# Fitting a minibinder to a charged helical face of a Variovorax protein

The site on this RES domain-containing protein, from an unclassified Variovorax, posed a problem of mixed chemistry. One helix presented arginines, the next presented carboxylates beside a tyrosine, and a nearby loop offered hydroxyl and backbone groups. A binder had to cover the limited nonpolar surface while compensating polar groups for the water it displaced.

Target sequence: MTLRLFHGTTEQFDSFDTSCMLGAHFGTAAAAAARLHDIAGGEGEVREYEITFQNALEIVDLGTWGFPSVLRELRSKGVLSAAQVDAAYEANNRSDMAGWAFIKDALQAAGYDALRYSNLVEDPGSESFIVLEAEQIGPCDDDEPRPATCRP

Starting binder, 72 residues: GLRLRPVDVGDDRRYYRYDDDRVYIMFDEDGIYVARRDDDDDDEYYFFYYNYDTGRLHRFRMSLEDFLREFQ

Here is the predicted structure of the unmutated complex.
């Protein structure tokens, strides 16, 4: 599945690195603009990207998107068992990257490569998507579909 | 074990405050999340997760503000 959605960024050079987070968030232009207002005082820009995924898990809008909130939601959805939540924390004690990698591996083992949620704050009622890996993000600047990984 | 009593610390969730804001506890279905103030630094908190299934205690880092927001 391929969608054209928006992401707000304060960086001058777009290079997505999702290794220390759940993934990159994409939504409506209004949602992206609201997020920039909240985190950067309106600095930055909203850009349109082409995201690609096969199967998105429906979740609630977690707000902070921190490691505990993600684990609790995935436990609630049956993606993680109680023992897997424990193992995720064990991995996180080694590094943030190891903790998030554990979560992404569990999502992929359950058949999901993206997440979807209805916004509660940043454009209420609109849908946003999280893609787990940078390779799922293509350039959408007007006319050239390119892989998200076009910059070393 | 330690007996815990509720004191109101949030809007829609019960965070149990113990020992005059030294400890915040949130009960989850599978375990317990704890924020404990440092004995020597009033501005520093340590954060723990205890899993009932494995019996393991894990430390993790965050701010108290994020902890209270994340579990409200």
């Amino acid at each position: 599945m391929t969608l054209r959605l928006f992401h707000g960024t304060t960086e001058q050079f777009d290079s997505f690195d999702t290794s220390c987070m759940l993934g990159a968030h994409f939504g409506t232009a209004a949602a992206a603009a609201a997020r920039l207002h909240d985190i950067a005082g309106g600095e930055g820009e909203v850009r349109e990207y082409e995201i690609t995924f096969q199967n998105a898990l429906e979740i609630v809008d977690l707000g902070t998107w921190g490691f505990p909130s993600v684990l609790r939601e995935l436990r609630s959805k049956g993606v993680l068992s109680a023992a897997q939540v424990d193992a995720a924390y064990e991995a996180n004690n080694r590094s943030d990257m190891a903790g998030w990698a554990f979560i992404k591996d569990a999502l992929q083992a359950a058949g999901y490569d993206a997440l979807r949620y209805s916004n509660l704050v940043e454009d209420p009622g609109s849908e946003s998507f999280i893609v787990l890996e940078a390779e799922q993000i293509g350039p959408c600047d007007d006319d050239e579909p390119r892989p998200a990984t076009c910059r070393p | 074990g330690l007996r815990l009593r509720p004191v109101d610390v949030g809007d829609d969730r019960r965070y149990y405050r113990y020992d005059d804001d030294r400890v915040y506890i949130m009960f989850d279905e599978d375990g317990i999340y704890v924020a404990r103030r440092d004995d020597d630094d009033d501005d520093e908190y340590y954060f723990f997760y205890y899993n009932y299934d494995t019996g393991r205690l894990h430390r993790f880092r965050m701010s108290l503000e994020d902890f209270l927001r994340e579990f409200q």

All structures and outcomes here reflect a computational prediction of the interface, not a laboratory measurement. Each variant was built on the incumbent, the best design up to that point, and compared with it.

## The binder's sheet and the target's acidic helix

The first change, F60V, shortened a residue on the binder's sixth strand that rested against target Pro68 and Tyr89. Predicted affinity stayed about level, and the starting design remained the incumbent. Valine reached only Tyr89, but a new salt bridge from binder Arg61 to target Asp96 may have offset the lost packing.

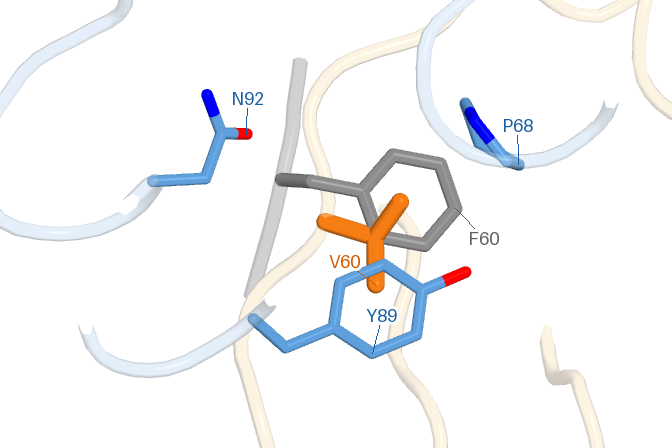
F60V near target Pro68, Tyr89 and Asn92, with the old side chain gray, the new one orange and target residues blue. Throughout, dashed lines are the polar contacts of just the one model drawn; a bond that most other predictions lack is treated as absent in the text.

N51H+T54R replaced binder Asn51, which hydrogen-bonded to the backbone of target Ala82, and Thr54, which hydrogen-bonded to target Asp86. The modelled interaction got weaker. No reliable pose emerged, though both larger side chains may have fitted poorly so close to the helix.

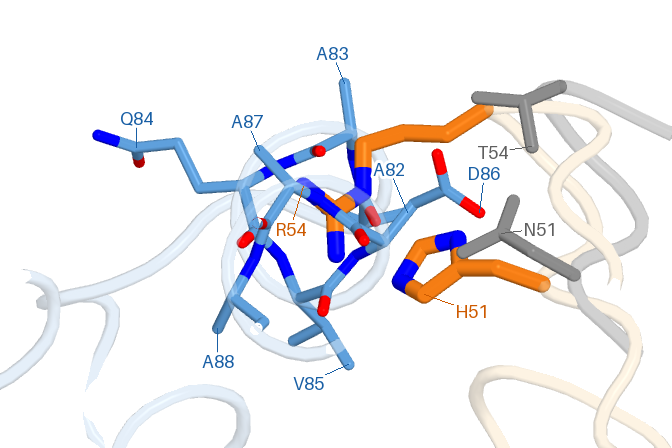
N51H+T54R laid onto the earlier pose, beside target Ala82 through Ala88.

N51V changed that fifth-strand asparagine alone, where it met target Ala82 and Asp86. This was predicted to diminish binding. The binder could not be placed with confidence; valine's lack of a hydrogen-bonding side chain was a plausible cause.

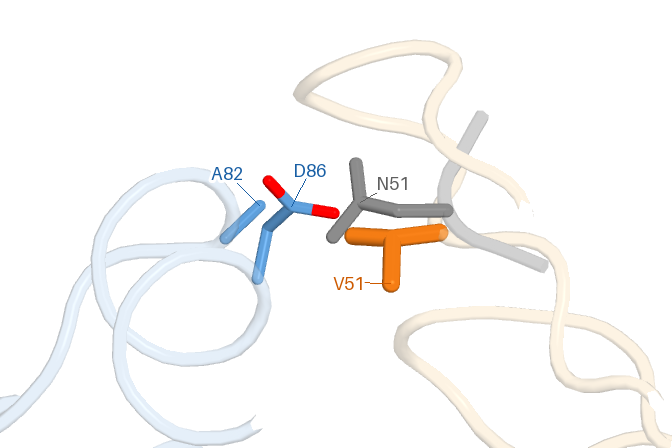
N51V laid onto the earlier pose, beside target Ala82 and Asp86.

Y33D+N51S altered Asn51 again, along with binder Tyr33, which lay against target Arg72 and hydrogen-bonded to Tyr89. The pair made a poorer predicted binder, with no settled pose. Serine may have been too short to reach the target backbone, or the missing ring may have mattered.

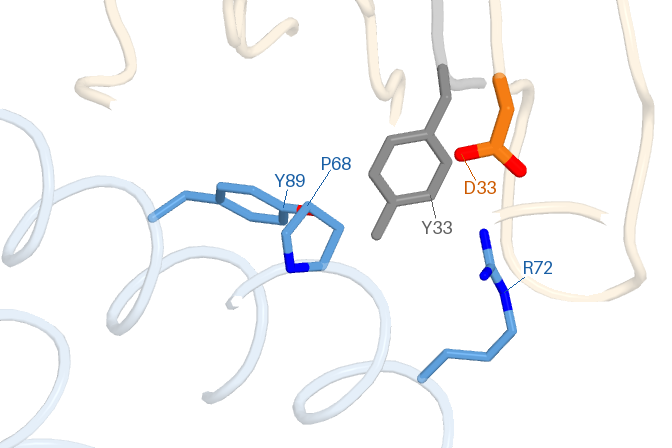
Y33D near target Pro68, Arg72 and Tyr89.

## Positions in and around the contact face

R61N changed a binder loop residue that had no consistent target contact. Predicted affinity increased, and this variant became the incumbent. Asn61 made no lasting contact either, so the interface did not explain the gain.

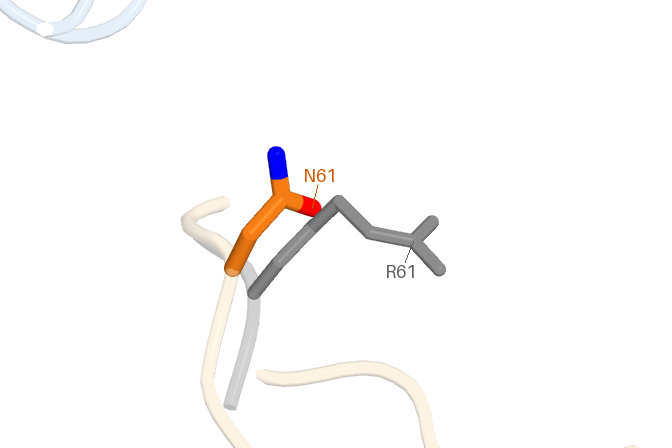
R61N, with no target residue close enough to draw.

N51K put a long cation in place of the amide bonded to the backbone of target Ala82. A large predicted loss followed, and the pose was uncertain. Nearby target Asp86 did not rescue the lysine, suggesting that the position needed asparagine's size and bonding geometry more than an opposite charge.

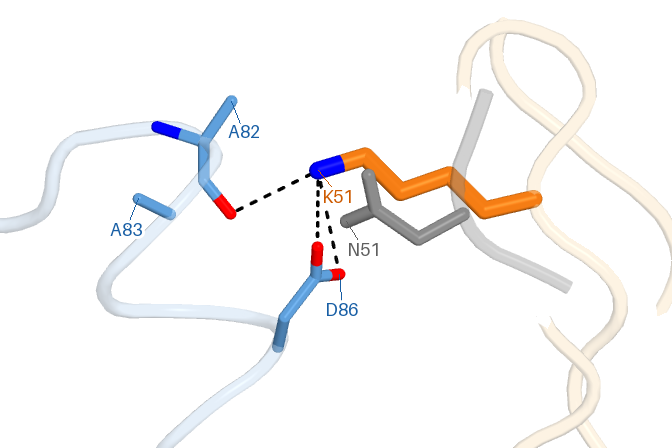
N51K near target Ala82, Ala83 and Asp86.

F27V trimmed a third-strand residue with no regular partner on the target. The modelled interaction got stronger, and the change was kept. Val27 also stayed out of contact, but binder Asn51 gained a hydrogen bond to target Asp86, binder Asp53 a salt bridge to target Arg75, and binder Thr54 packing against target Ala82. Other contacts lapsed, including binder Tyr33's hydrogen bond, so the sheet may have settled differently.

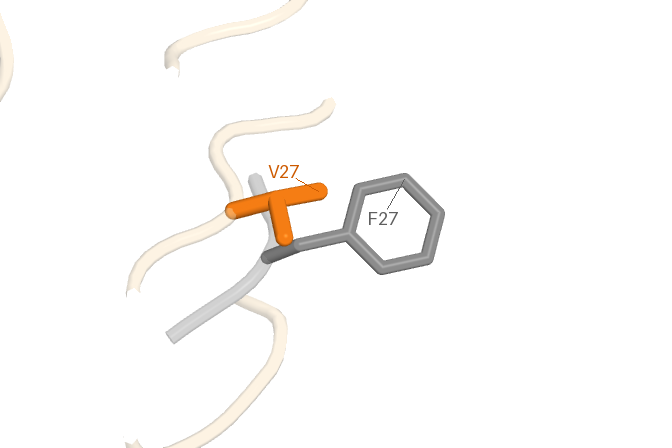
F27V, with no target residue within drawing range.

## The charged rims and the target's loop

In D30F+R56K, binder Asp30 had only grazed target Arg75, while Arg56 had leaned on target Asp86 and paired with Glu90. The result was a predicted gain, and both changes were carried forward. Phe30 lay against target Arg75 and Ser76, and Lys56 preserved the arginine's contacts. A ring can cover the nonpolar stem of an arginine, which may have helped, but neither change was tested alone.

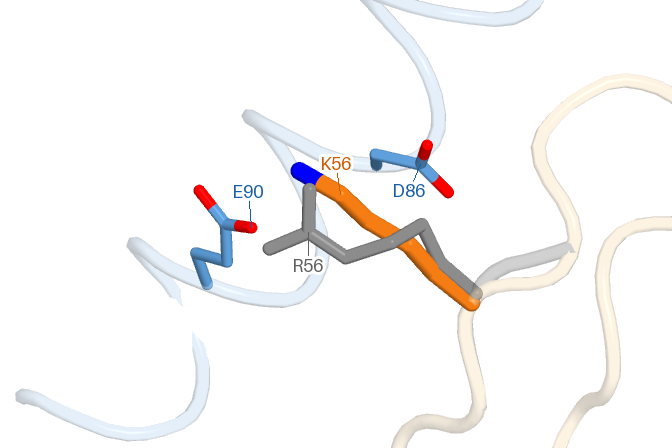
R56K near target Asp86 and Glu90.

Y18S+E70D changed Tyr18, a second-strand residue outside the interface, and helical Glu70, which hydrogen-bonded to target Thr64 and Ser69. Together they were predicted to boost binding, giving a new incumbent. Asp70 kept both partners and bonded to the Thr64 backbone, while binder Asp66 and Phe71 came against target Thr64 and Pro68, respectively. The shorter carboxylate perhaps drew the helix closer, though Ser18 could have contributed.

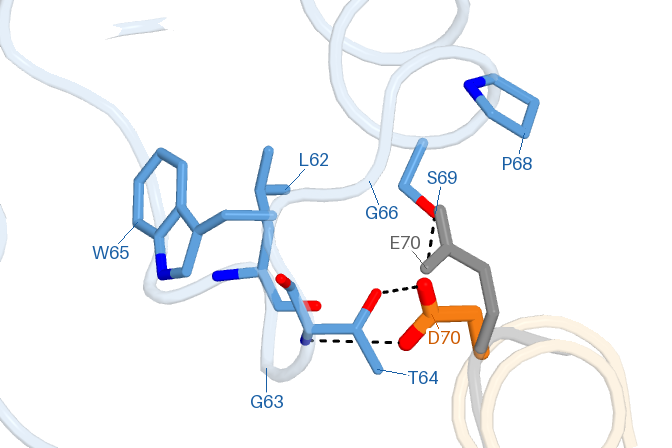
E70D near target Gly63, Thr64, Gly66, Pro68 and Ser69.

Y33N+D70E removed the ring lying on target Arg72 and lengthened the aspartate bonded to target Thr64 and Ser69. Predicted affinity decreased. Asn33 only brushed the target, and Glu70 lacked the bond to the Thr64 backbone; either could have been responsible.

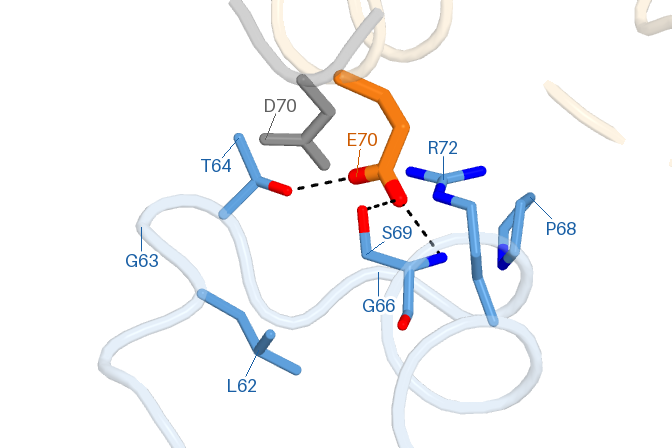
D70E near target Thr64, Gly66, Ser69 and Arg72.

K56D reversed the charge of the lysine that touched target Asp86 and formed a salt bridge with Glu90. Predicted binding was essentially unchanged, and the incumbent kept Lys56. Asp56 still touched Asp86 despite sitting near both target carboxylates, perhaps because water screened the charges at this edge.

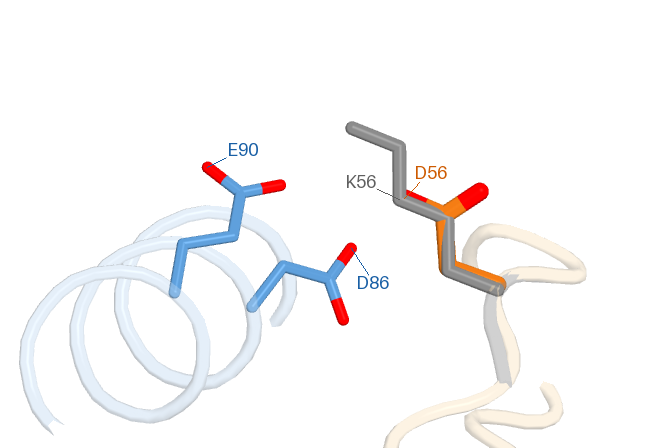
K56D near target Asp86 and Glu90.

## The binder's strands and flanking helix

T54W+R59Y replaced the loop threonine nestled against target Ala82 and Asp86, plus an arginine that skimmed target Asn93. The modelled interaction became far weaker, leaving no dependable pose. Tryptophan probably crowded the helix and removed a hydrogen bond, as arginine may have done earlier, although position 54 was never changed alone.

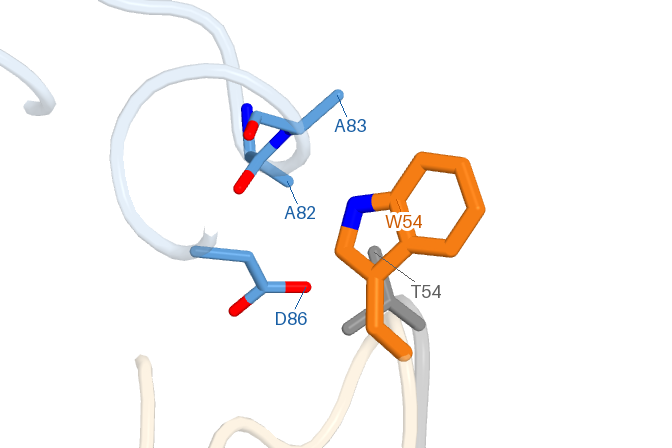
T54W near target Ala82, Ala83 and Asp86.

Y33P+Y49V took away the binder tyrosines covering target Arg72 and Tyr89, respectively. This made a much poorer predicted binder, whose placement was unresolved. Beyond the loss of both rings, proline lacks a backbone NH and may have disrupted the fourth strand.

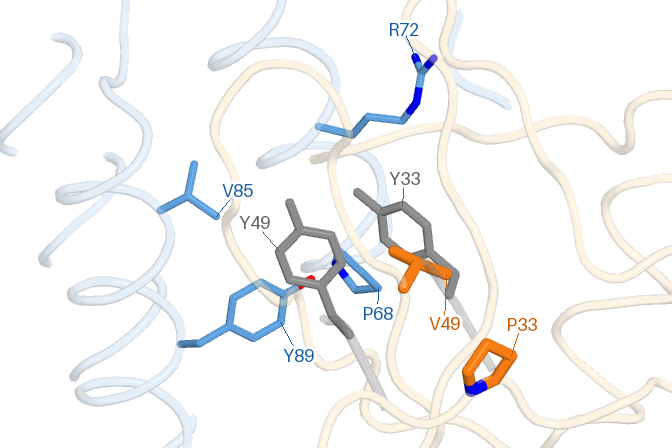
Y33P+Y49V laid onto the earlier pose, beside target Pro68, Arg72, Val85 and Tyr89.

D28E extended the third-strand aspartate that formed a salt bridge with target Arg72. Predicted affinity hardly moved, so Asp28 stayed. Glu28 rested against Arg72 without the bridge, suggesting that packing could stand in for this ion pair.

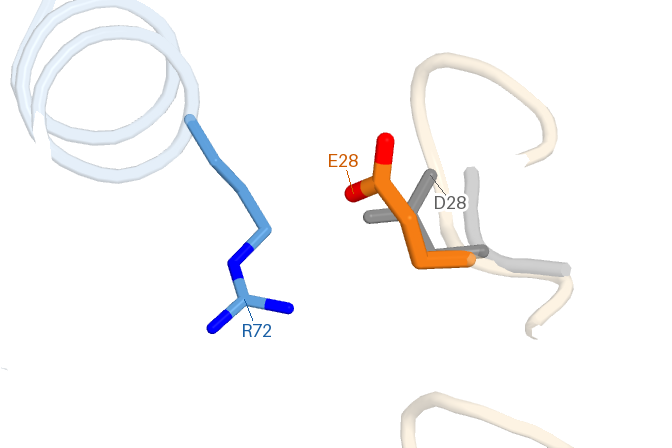
D28E near target Arg72.

H58G deleted a sixth-strand side chain that hydrogen-bonded to target Asp86 and also contacted Tyr89 and Glu90. The predicted loss was large. Glycine held no stable contact, and binder Tyr33, Phe60 and Asp66 lost packing, although some formed elsewhere. Histidine's polar ring apparently suited this mixed acidic and aromatic patch, and glycine may also have loosened the strand.

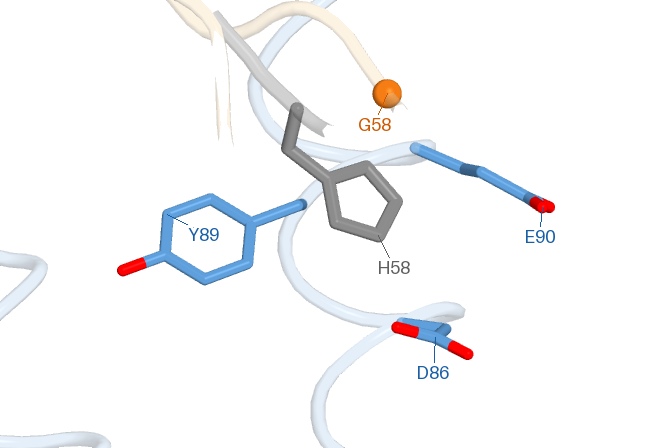
H58G near target Asp86, Tyr89 and Glu90.

K56Y+D70T exchanged the lysine paired with target Glu90 and the aspartate bonded to target Thr64 and Ser69. The combination was predicted to diminish binding. Tyr56 lost the salt bridge, while Thr70 kept the side-chain hydrogen bonds but lost the backbone bond and packing at Thr64. Since K56D had been tolerated, position 70 seemed the likelier cause, though this was not isolated.

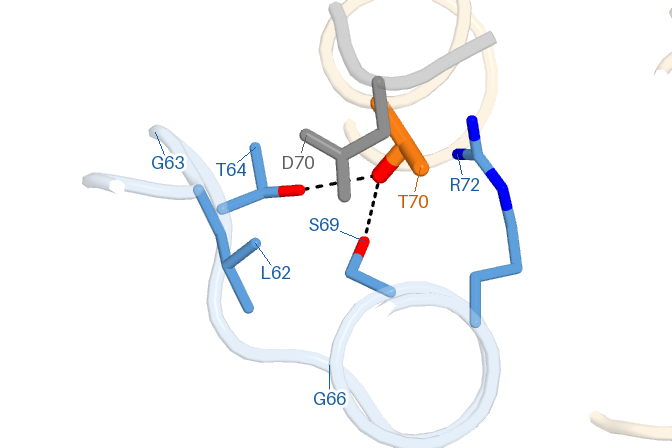
D70T near target Thr64, Gly66, Ser69 and Arg72.

## The whole interface

The best design carried Y18S+F27V+D30F+R56K+R61N+E70D. It was a far better predicted binder than the start, with a confidently modelled interface.

Final sequence: GLRLRPVDVGDDRRYYRSDDDRVYIMVDEFGIYVARRDDDDDDEYYFFYYNYDTGKLHRFNMSLEDFLRDFQ

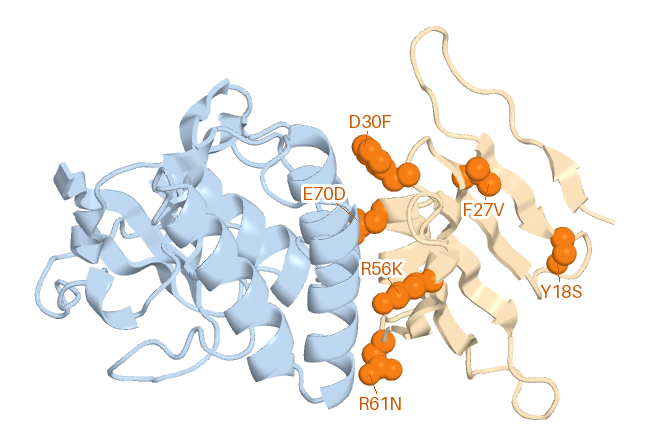
The final complex, with the target pale blue, the binder pale orange and side chains that differ from the start as orange spheres.

The predictions favored compact hydrogen-bonding groups against target Ala82 and Asp86: binder Asn51 and His58, both supported by single changes, and probably Thr54. Around them, the favored design placed binder rings on exposed packing surfaces, with Tyr49 and Phe60 on target Tyr89, Tyr33 on target Arg72, and Phe30 on target Arg75. At binder position 70, a short carboxylate appeared best suited to target Thr64 and Ser69. The evidence for positions 30, 33, 49 and 70 came only from paired changes.

The models were tolerant of reversed charge at binder position 56, a longer acid at 28 and a smaller hydrophobe at 60, and they rewarded changes at 27 and 61 that made no steady contact. They disfavored replacing Asn51 or stripping away His58, as well as combinations that put bulk at 54 or removed the ring at 33.